The target is shikimate kinase.

Target sequence: MKLVIIFGPQASGKMTIGHALEKSTELKLFHNHMTIELLAPYFGFSSEMWRLATKFRQEIFEAAADSGLYGMIFTYVWAFDLQNDWDYIDSVCTIIEERGGEVYFVELETALEERLERNKTPHRLQHKPSKRDTARSEQNLLTTMEQHRLNSHEGEITRERYIRIDNTHLSADEAAQRIKEEFQL

Starting minibinder: MLTREEAEEVFADWMAENGPQLAARQAANLFKRLGIPGTLAESLIGKPADELYDAYMRVYDEYVERERRK

This is the structural model for those sequences.
């Protein structure tokens, strides 16, 4: 099984590129909100819901890695100054690779001005009240980048199946095509 | 005023996009901007994922109480 991890700061285009890559390959997009949407009707946003969402994501990765599924696309905001984010990504890689799978790393770089503009554009957000407060969302984006390092340093990621894409002036389709060609997906 | 539904949805979005440690930092930053004392807001940092939601909603309840006193 092939796992493509697309990572980058908020509003770098991870979801739109993930959707474009899903459309042009046999990969299936696996977004964390899917487990939340499954569980929330029964449990609300309770601690039980969060425990189950975390457990189900891990078990889905395990089952997919043992299956005939071609592969999956996963997105993540990776804070490289936080060891827990490194540990989480390593745990996901271990699940896949111990079962004979391959993990592909796609790092997005996006200029701040473009991220601020994309952050105002509804993605999944037009029907979610939490994202309609653009001032709050922008403050979160700016503060998070000030407090945390959301792109890796040169050479910090040592995996061979790794590409870094400046997508400031690329469409989602153009970025997805580059990923597909780089990794022959 | 940040409603309970908005507070829950914002937390859900952060937990879906990030690891819990980054989500906890984002939550602390939100409450500081809403006027919660920094020590209380930062009590969320370092909470394990299975404790973070309950801690987050306790800070939200304090925010609501403080807004009622204004």
């Amino acid at each position: 099984m092939k796992l493509v991890i697309i990572f980058g700061p908020q509003a770098s285009g991870k979801m739109t590129i993930g959707h474009a890559l899903e459309k042009s390959t046999e990969l299936k997009l696996f977004h964390n909100h899917m487990t939340i949407e499954l569980l929330a009707p029964y449990f609300g946003f309770s601690s039980e819901m969060w425990r189950l969402a975390t457990k189900f994501r891990q078990e889905i990765f395990e089952a997919a890695a043992d299956s005939g599924l071609y592969g999956m696309i996963f997105t993540y905001v990776w804070a490289f100054d936080l060891q827990n984010d490194w540990d989480y990504i390593d745990s996901v890689c271990t699940i896949i690779e111990e079962r004979g799978g391959e993990v592909y790393f796609v790092e997005l770089e996006t200029a701040l001005e473009e991220r601020l503009e994309r952050n105002k554009t509804p993605h999944r957000l037009q029907h979610k009240p939490s994202k309609r407060d653009t001032a709050r969302s922008e403050q979160n984006l700016l503060t998070t980048m000030e407090q945390h390092r959301l792109n890796s340093h040169e050479g910090e990621i040592t995996r061979e199946r790794y590409i870094r894409i400046d997508n400031t002036h690329l469409s989602a389709d153009e970025a997805a095509q580059r990923i597909k060609e780089e990794f022959q997906l | 005023m940040l409603t309970r539904e908005e507070a829950e949805e914002v937390f859900a979005d952060w937990m879906a996009e990030n690891g819990p440690q980054l989500a906890a930092r984002q939550a602390a930053n939100l409450f500081k901007r809403l006027g919660i004392p920094g020590t209380l807001a930062e009590s969320l940092i370092g909470k394990p994922a299975d404790e973070l939601y309950d801690a987050y909603m306790r800070v939200y309840d304090e925010y609501v109480e403080r807004e009622r006193r204004k």

All structures and outcomes here are computed, so every change in binding is a prediction rather than a measurement.

## Trial 1: D13E and L22F

Could D13E and L22F in the binder weaken the interaction with the target?

Result: Yes, they likely weaken it greatly. In the starting design, D13 in helix 1 hydrogen-bonds to the target's H33 and S130, while L22 in helix 2 rests against the target's T144 and H148. Both replacements are larger and might crowd these sites, but the variant cannot be placed reliably on the target, and neither can be singled out. The starting design remains the running best.

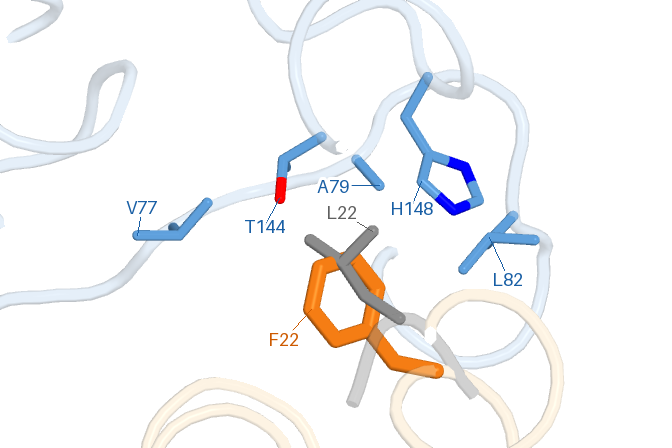
L22F near the target's T144 and H148, with the old side chain in gray, the new one in orange and target residues in blue. In every panel, a dashed line is a polar contact in that particular model; some don't hold up in repeat predictions, and the text doesn't count them.

## Trial 2: E17D

Would E17D help or hurt the interaction?

Result: Neither, really, in the prediction. At the end of helix 1, the shorter aspartate keeps the backbone hydrogen bond to the target's V77 and moves its salt bridge from the target's K131 to K128. Having another lysine within reach may explain the tolerance. E17 stays.

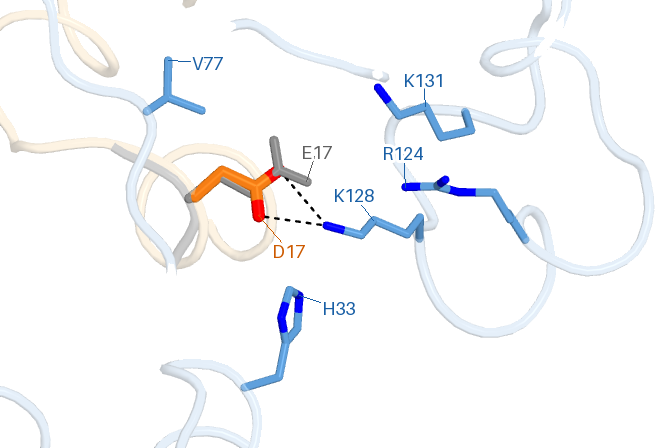
E17D with the target's V77, K128 and K131.

## Trial 3: Q21K and D54T

Do Q21K and D54T weaken the interaction?

Result: Yes, the predicted interaction weakens sharply. Q21 in helix 2 lies against the target's L82 and hydrogen-bonds to its N84, and D54 in helix 4 hydrogen-bonds to the target's S47. The pair adds a positive charge and removes a negative one, but the modelled complex is too uncertain to show what happens at either site. Both are dropped.

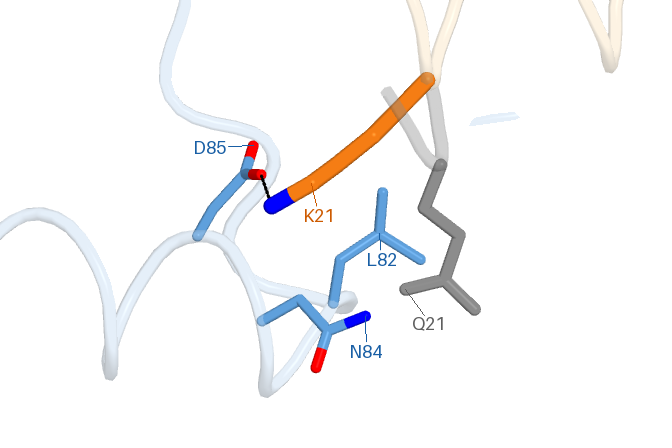
Q21K beside the target's L82, N84 and D85.

## Trial 4: A49E

Could A49E weaken the interaction?

Result: Unlikely; it is predicted to strengthen it. The alanine in helix 4 has no consistent contact with the target. Glutamate reaches across, lies against the target's T54, hydrogen-bonds to it and forms a salt bridge with the target's R57. The gain plausibly comes from giving an unused position the length and charge to meet that arginine. This design becomes the running best.

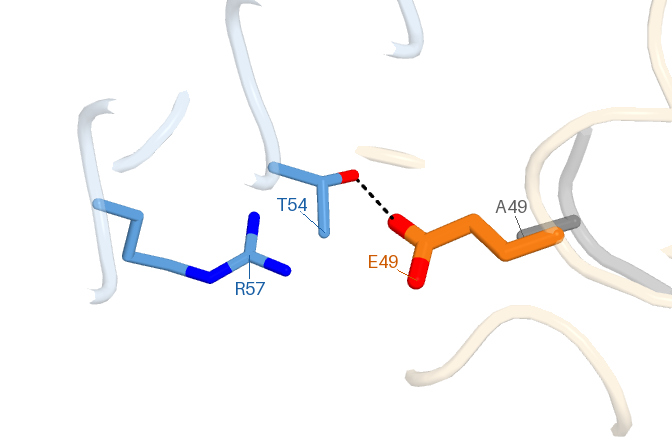
A49E with the target's T54 and R57.

## Trial 5: D54T

Would D54T alone help or hurt?

Result: Neither; predicted binding stays about level. Threonine keeps the aspartate's hydrogen bond to the target's S47, so a negative charge seems unnecessary here. This casts suspicion on Q21K in trial 3, although that design also lacked E49. The binder keeps D54.

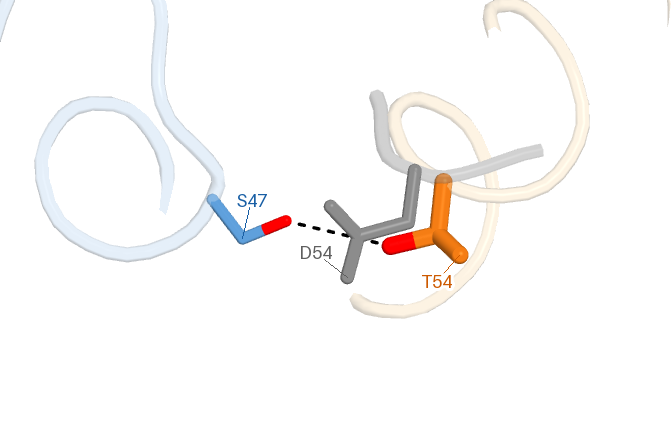
The binder's D54T next to the target's S47.

## Trial 6: Q26I

Does Q26I weaken the interaction?

Result: Yes, modelled binding becomes far weaker. Q26 in helix 2 hydrogen-bonds to the target's N140 and T144. Isoleucine still touches N140, but its hydrocarbon side chain can form neither bond. Contacts also shift elsewhere, and the binder's E17 loses its backbone bond to the target's V77. The glutamine's polar tip may therefore help seat the whole binder, and Q26 stays.

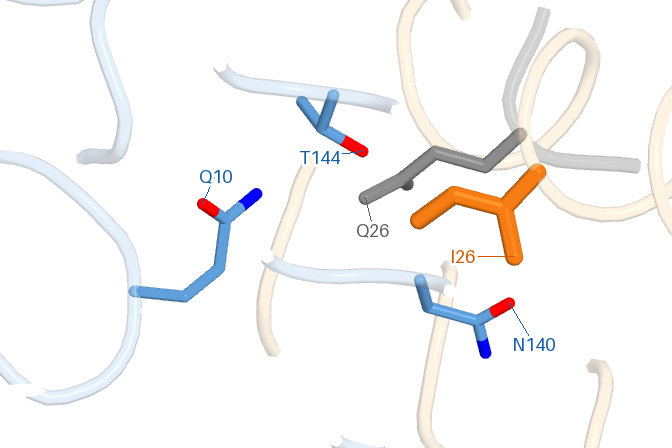
Q26I among the target's Q10, N140 and T144.

## Trial 7: A16L and D54N

Could A16L and D54N weaken the interaction?

Result: Yes, they likely weaken it by a large margin. A16 in helix 1 sits against the target's N32 and H33, with its backbone bonded to N32. With leucine, that bond moves to H33, and the side chain meets the target's H33, I36 and P129. The backbone bond between the binder's E17 and the target's V77 also disappears.

The binder's N54 still bonds to the target's S47, so leucine displacing helix 1 is the more plausible cause, though it is not tested alone. Neither substitution is kept.

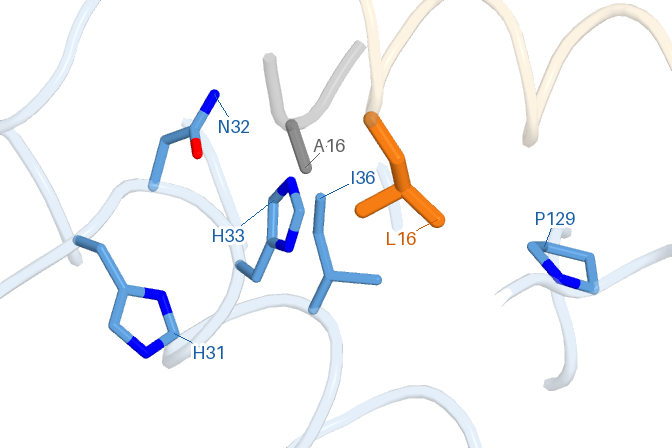
A16L with the target's N32, H33, I36 and P129.

## Trial 8: E8F and E49Q

Would E8F and E49Q help or hurt?

Result: Hurt, according to the prediction. In helix 1, F8 touches the target's F45 as E8 does, finding no new partner. Q49 keeps the hydrogen bond to the target's T54, but loses the close fit against it and, being neutral, the salt bridge to the target's R57. That fits the idea that charge matters at position 49, although E8F may contribute. The running best is unchanged.

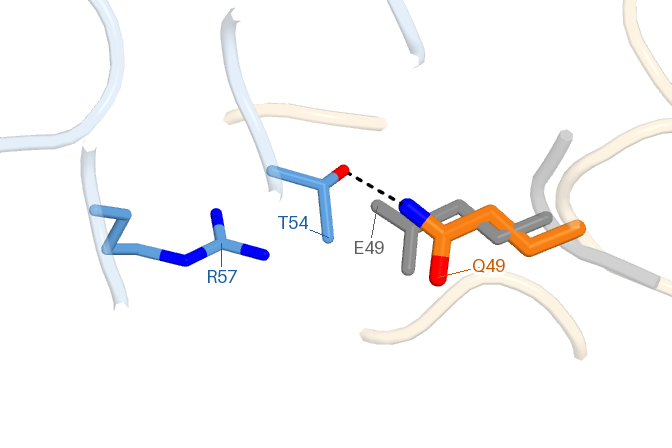
E49Q facing the target's T54 and R57.

## Trial 9: R25N

Does R25N weaken the interaction?

Result: No, the predicted interaction is essentially unaffected. R25 in helix 2 lies along the target's L82 and H148. The shorter asparagine gives up this packing but hydrogen-bonds to H148, perhaps an even trade. The substitution is not carried forward.

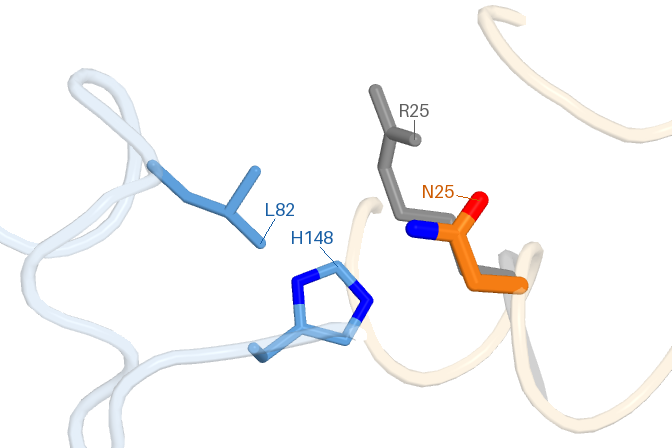
R25N beside the target's L82 and H148.

## Trial 10: R25Y and Y53F

Could R25Y and Y53F weaken the interaction?

Result: Unlikely; predicted binding should improve. Y25 sets an aromatic ring against the target's H148, though it lacks the arginine's contact with the target's L82 in this model. In helix 4, F53 loses the tyrosine's hydrogen bond to the backbone of the target's F45, but stays nestled against the target's F45, S46 and W50.

An unadorned hydrophobic ring may suit that aromatic patch, yet the contacts do not clearly explain the gain or say which substitution supplies it. Both enter the running best.

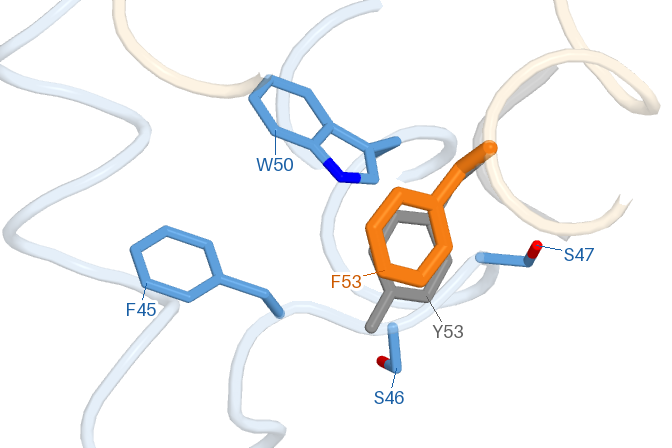
Y53F against the target's F45, S46 and W50.

## Trial 11: N18T and Q21E

Would N18T and Q21E help or hurt?

Result: They are predicted to help. In the loop after helix 1, N18 only grazes the target's Y76 and V77, whereas threonine, which carries a methyl group, settles against V77. E21 keeps the glutamine's contacts with the target's L82 and N84 and adds a hydrogen bond to N84, which Q21 lacks in the running best. Either could account for the gain, and both are carried forward.

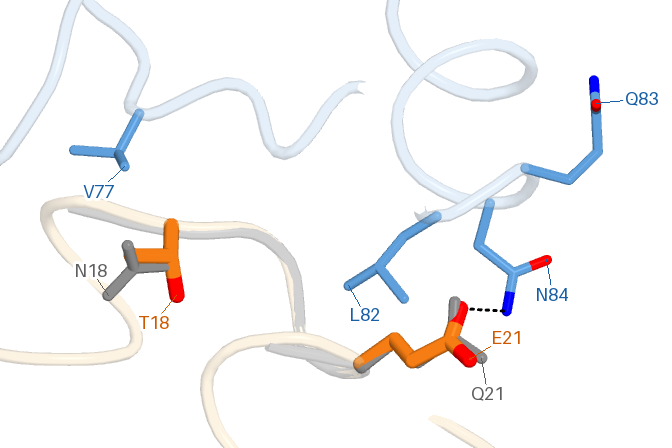
N18T and Q21E with the target's V77, L82 and N84.

## Trial 12: E21A

Does E21A weaken the interaction?

Result: No, computed binding hardly changes. Alanine still touches the target's N84, but loses the hydrogen bond to it and the contact with the target's L82. Meanwhile, the binder's M15 and T18 gain hydrogen bonds to the target's N32 and V77, respectively, which may compensate. The glutamate appears dispensable, hinting that T18 matters more in trial 11. The running best keeps E21.

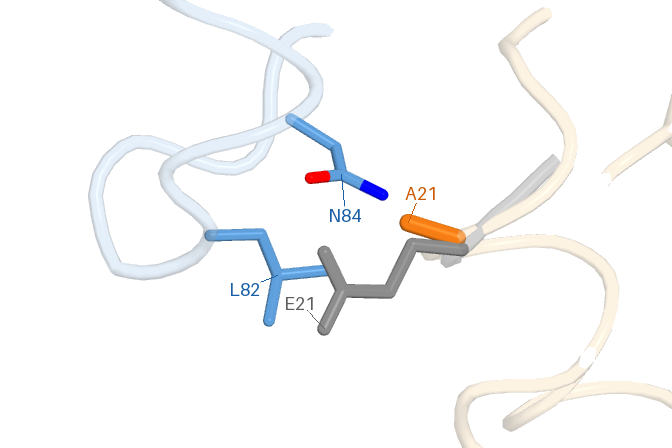
E21A near the target's L82 and N84.

## Trial 13: V10W

Could V10W weaken the interaction?

Result: Yes, it likely does. V10 in helix 1 has no lasting target contact in the running best, and tryptophan merely brushes the target's S130 and N140. A large hydrophobic ring may have little to gain beside these polar residues, though the contacts do not show why predicted binding falls. V10 stays.

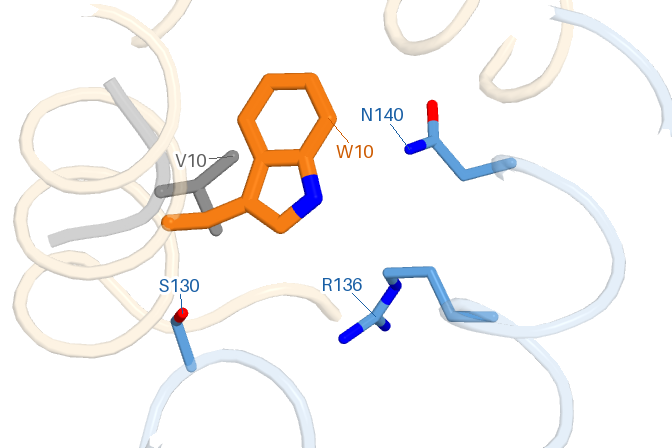
V10W near the target's S130, R136 and N140.

## Trial 14: A16T and Y25V

Would A16T and Y25V help or hurt?

Result: Hurt, in the model. T16 keeps the backbone bond to the target's N32, but trades contact with the target's H33 for I36, much as leucine reaches toward I36. V25 touches only the target's H148, whereas Y25 now covers its L82 as well. The binder's L22 also loses the target's A79. Crowding at 16, thinner packing at 25, or both could be responsible. Neither is kept.

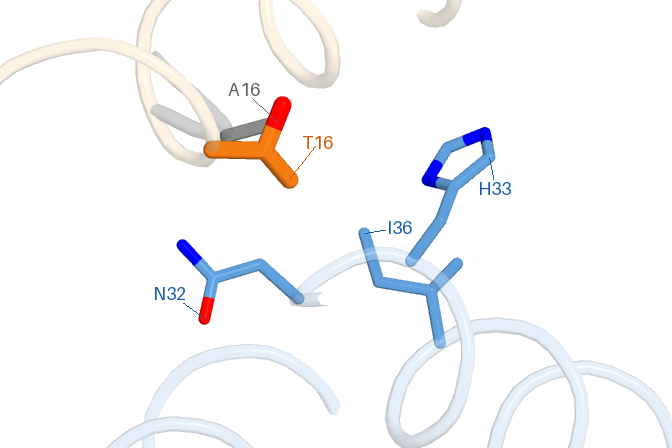
A16T with the target's N32, H33 and I36.

## Trial 15: E21N and Y25W

Do E21N and Y25W weaken the interaction?

Result: Yes, the predicted interaction weakens. N21 hydrogen-bonds to the target's D85 instead of N84, and W25 lies against the target's Q147 and H148. Both lose touch with the target's L82, and the backbone of the binder's G19 no longer bonds to the target's Y76. Since alanine is tolerated at 21, the larger ring may be shifting the helix and loop, but the two effects cannot be separated. Both are dropped.

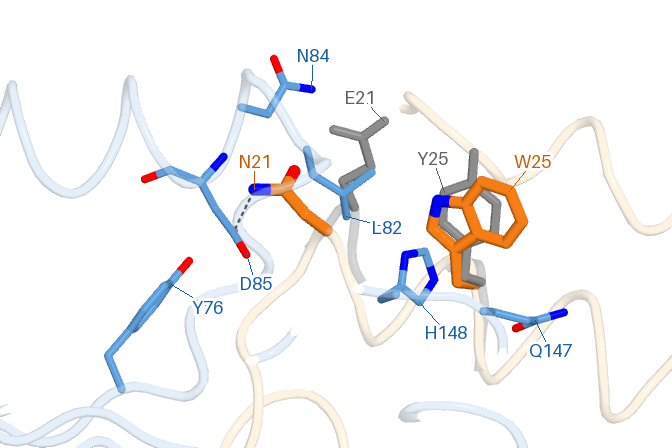
E21N and Y25W with the target's L82, N84, D85, Q147 and H148.

## The final design

The best design overall comes from trial 11. It carries N18T, Q21E, R25Y, A49E and Y53F, has a confidently modelled interface, and is predicted to bind far better than the start.

Final sequence: MLTREEAEEVFADWMAETGPELAAYQAANLFKRLGIPGTLAESLIGKPEDELFDAYMRVYDEYVERERRK

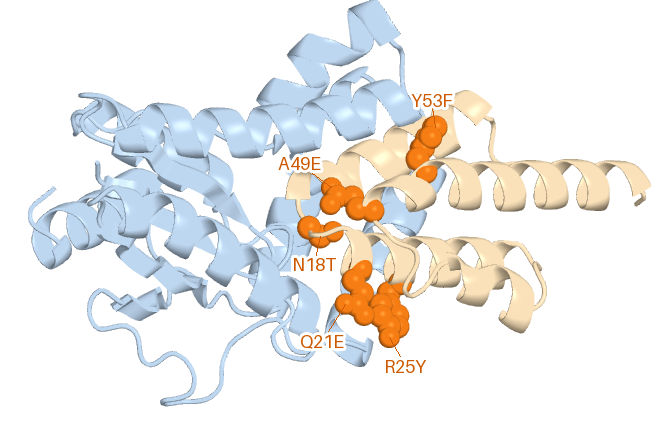
The final complex, with the target in pale blue, the binder in pale orange and the side chains that differ from the start as orange spheres.

## What this target wants

The predictions favor hydrophobic cover for the target's F45 and W50, supplied by the binder's F11, A12, M15 and F53. Nearby, they favor an acidic side chain at binder position 49 that reaches the target's T54 and R57, the only gain traced to a single substitution. At binder position 54, either aspartate or threonine serves the target's S47.

Around the binder's first loop, the favored designs keep a small alanine at 16, threonine at 18, and backbone bonds from 17 and 19 to the target's V77 and Y76. Along helix 2, they have leucine at 22 and tyrosine at 25 against the target's L82 and H148, with polar glutamine at 26 bonding to its N140. Position 21 accepts glutamate or alanine.

The predictions argue most directly against isoleucine at 26 and tryptophan at 10. On evidence from paired substitutions only, they also discourage larger side chains at 16, lysine at 21, valine or tryptophan at 25, loss of the charge at 49, and lengthening 13 while enlarging 22.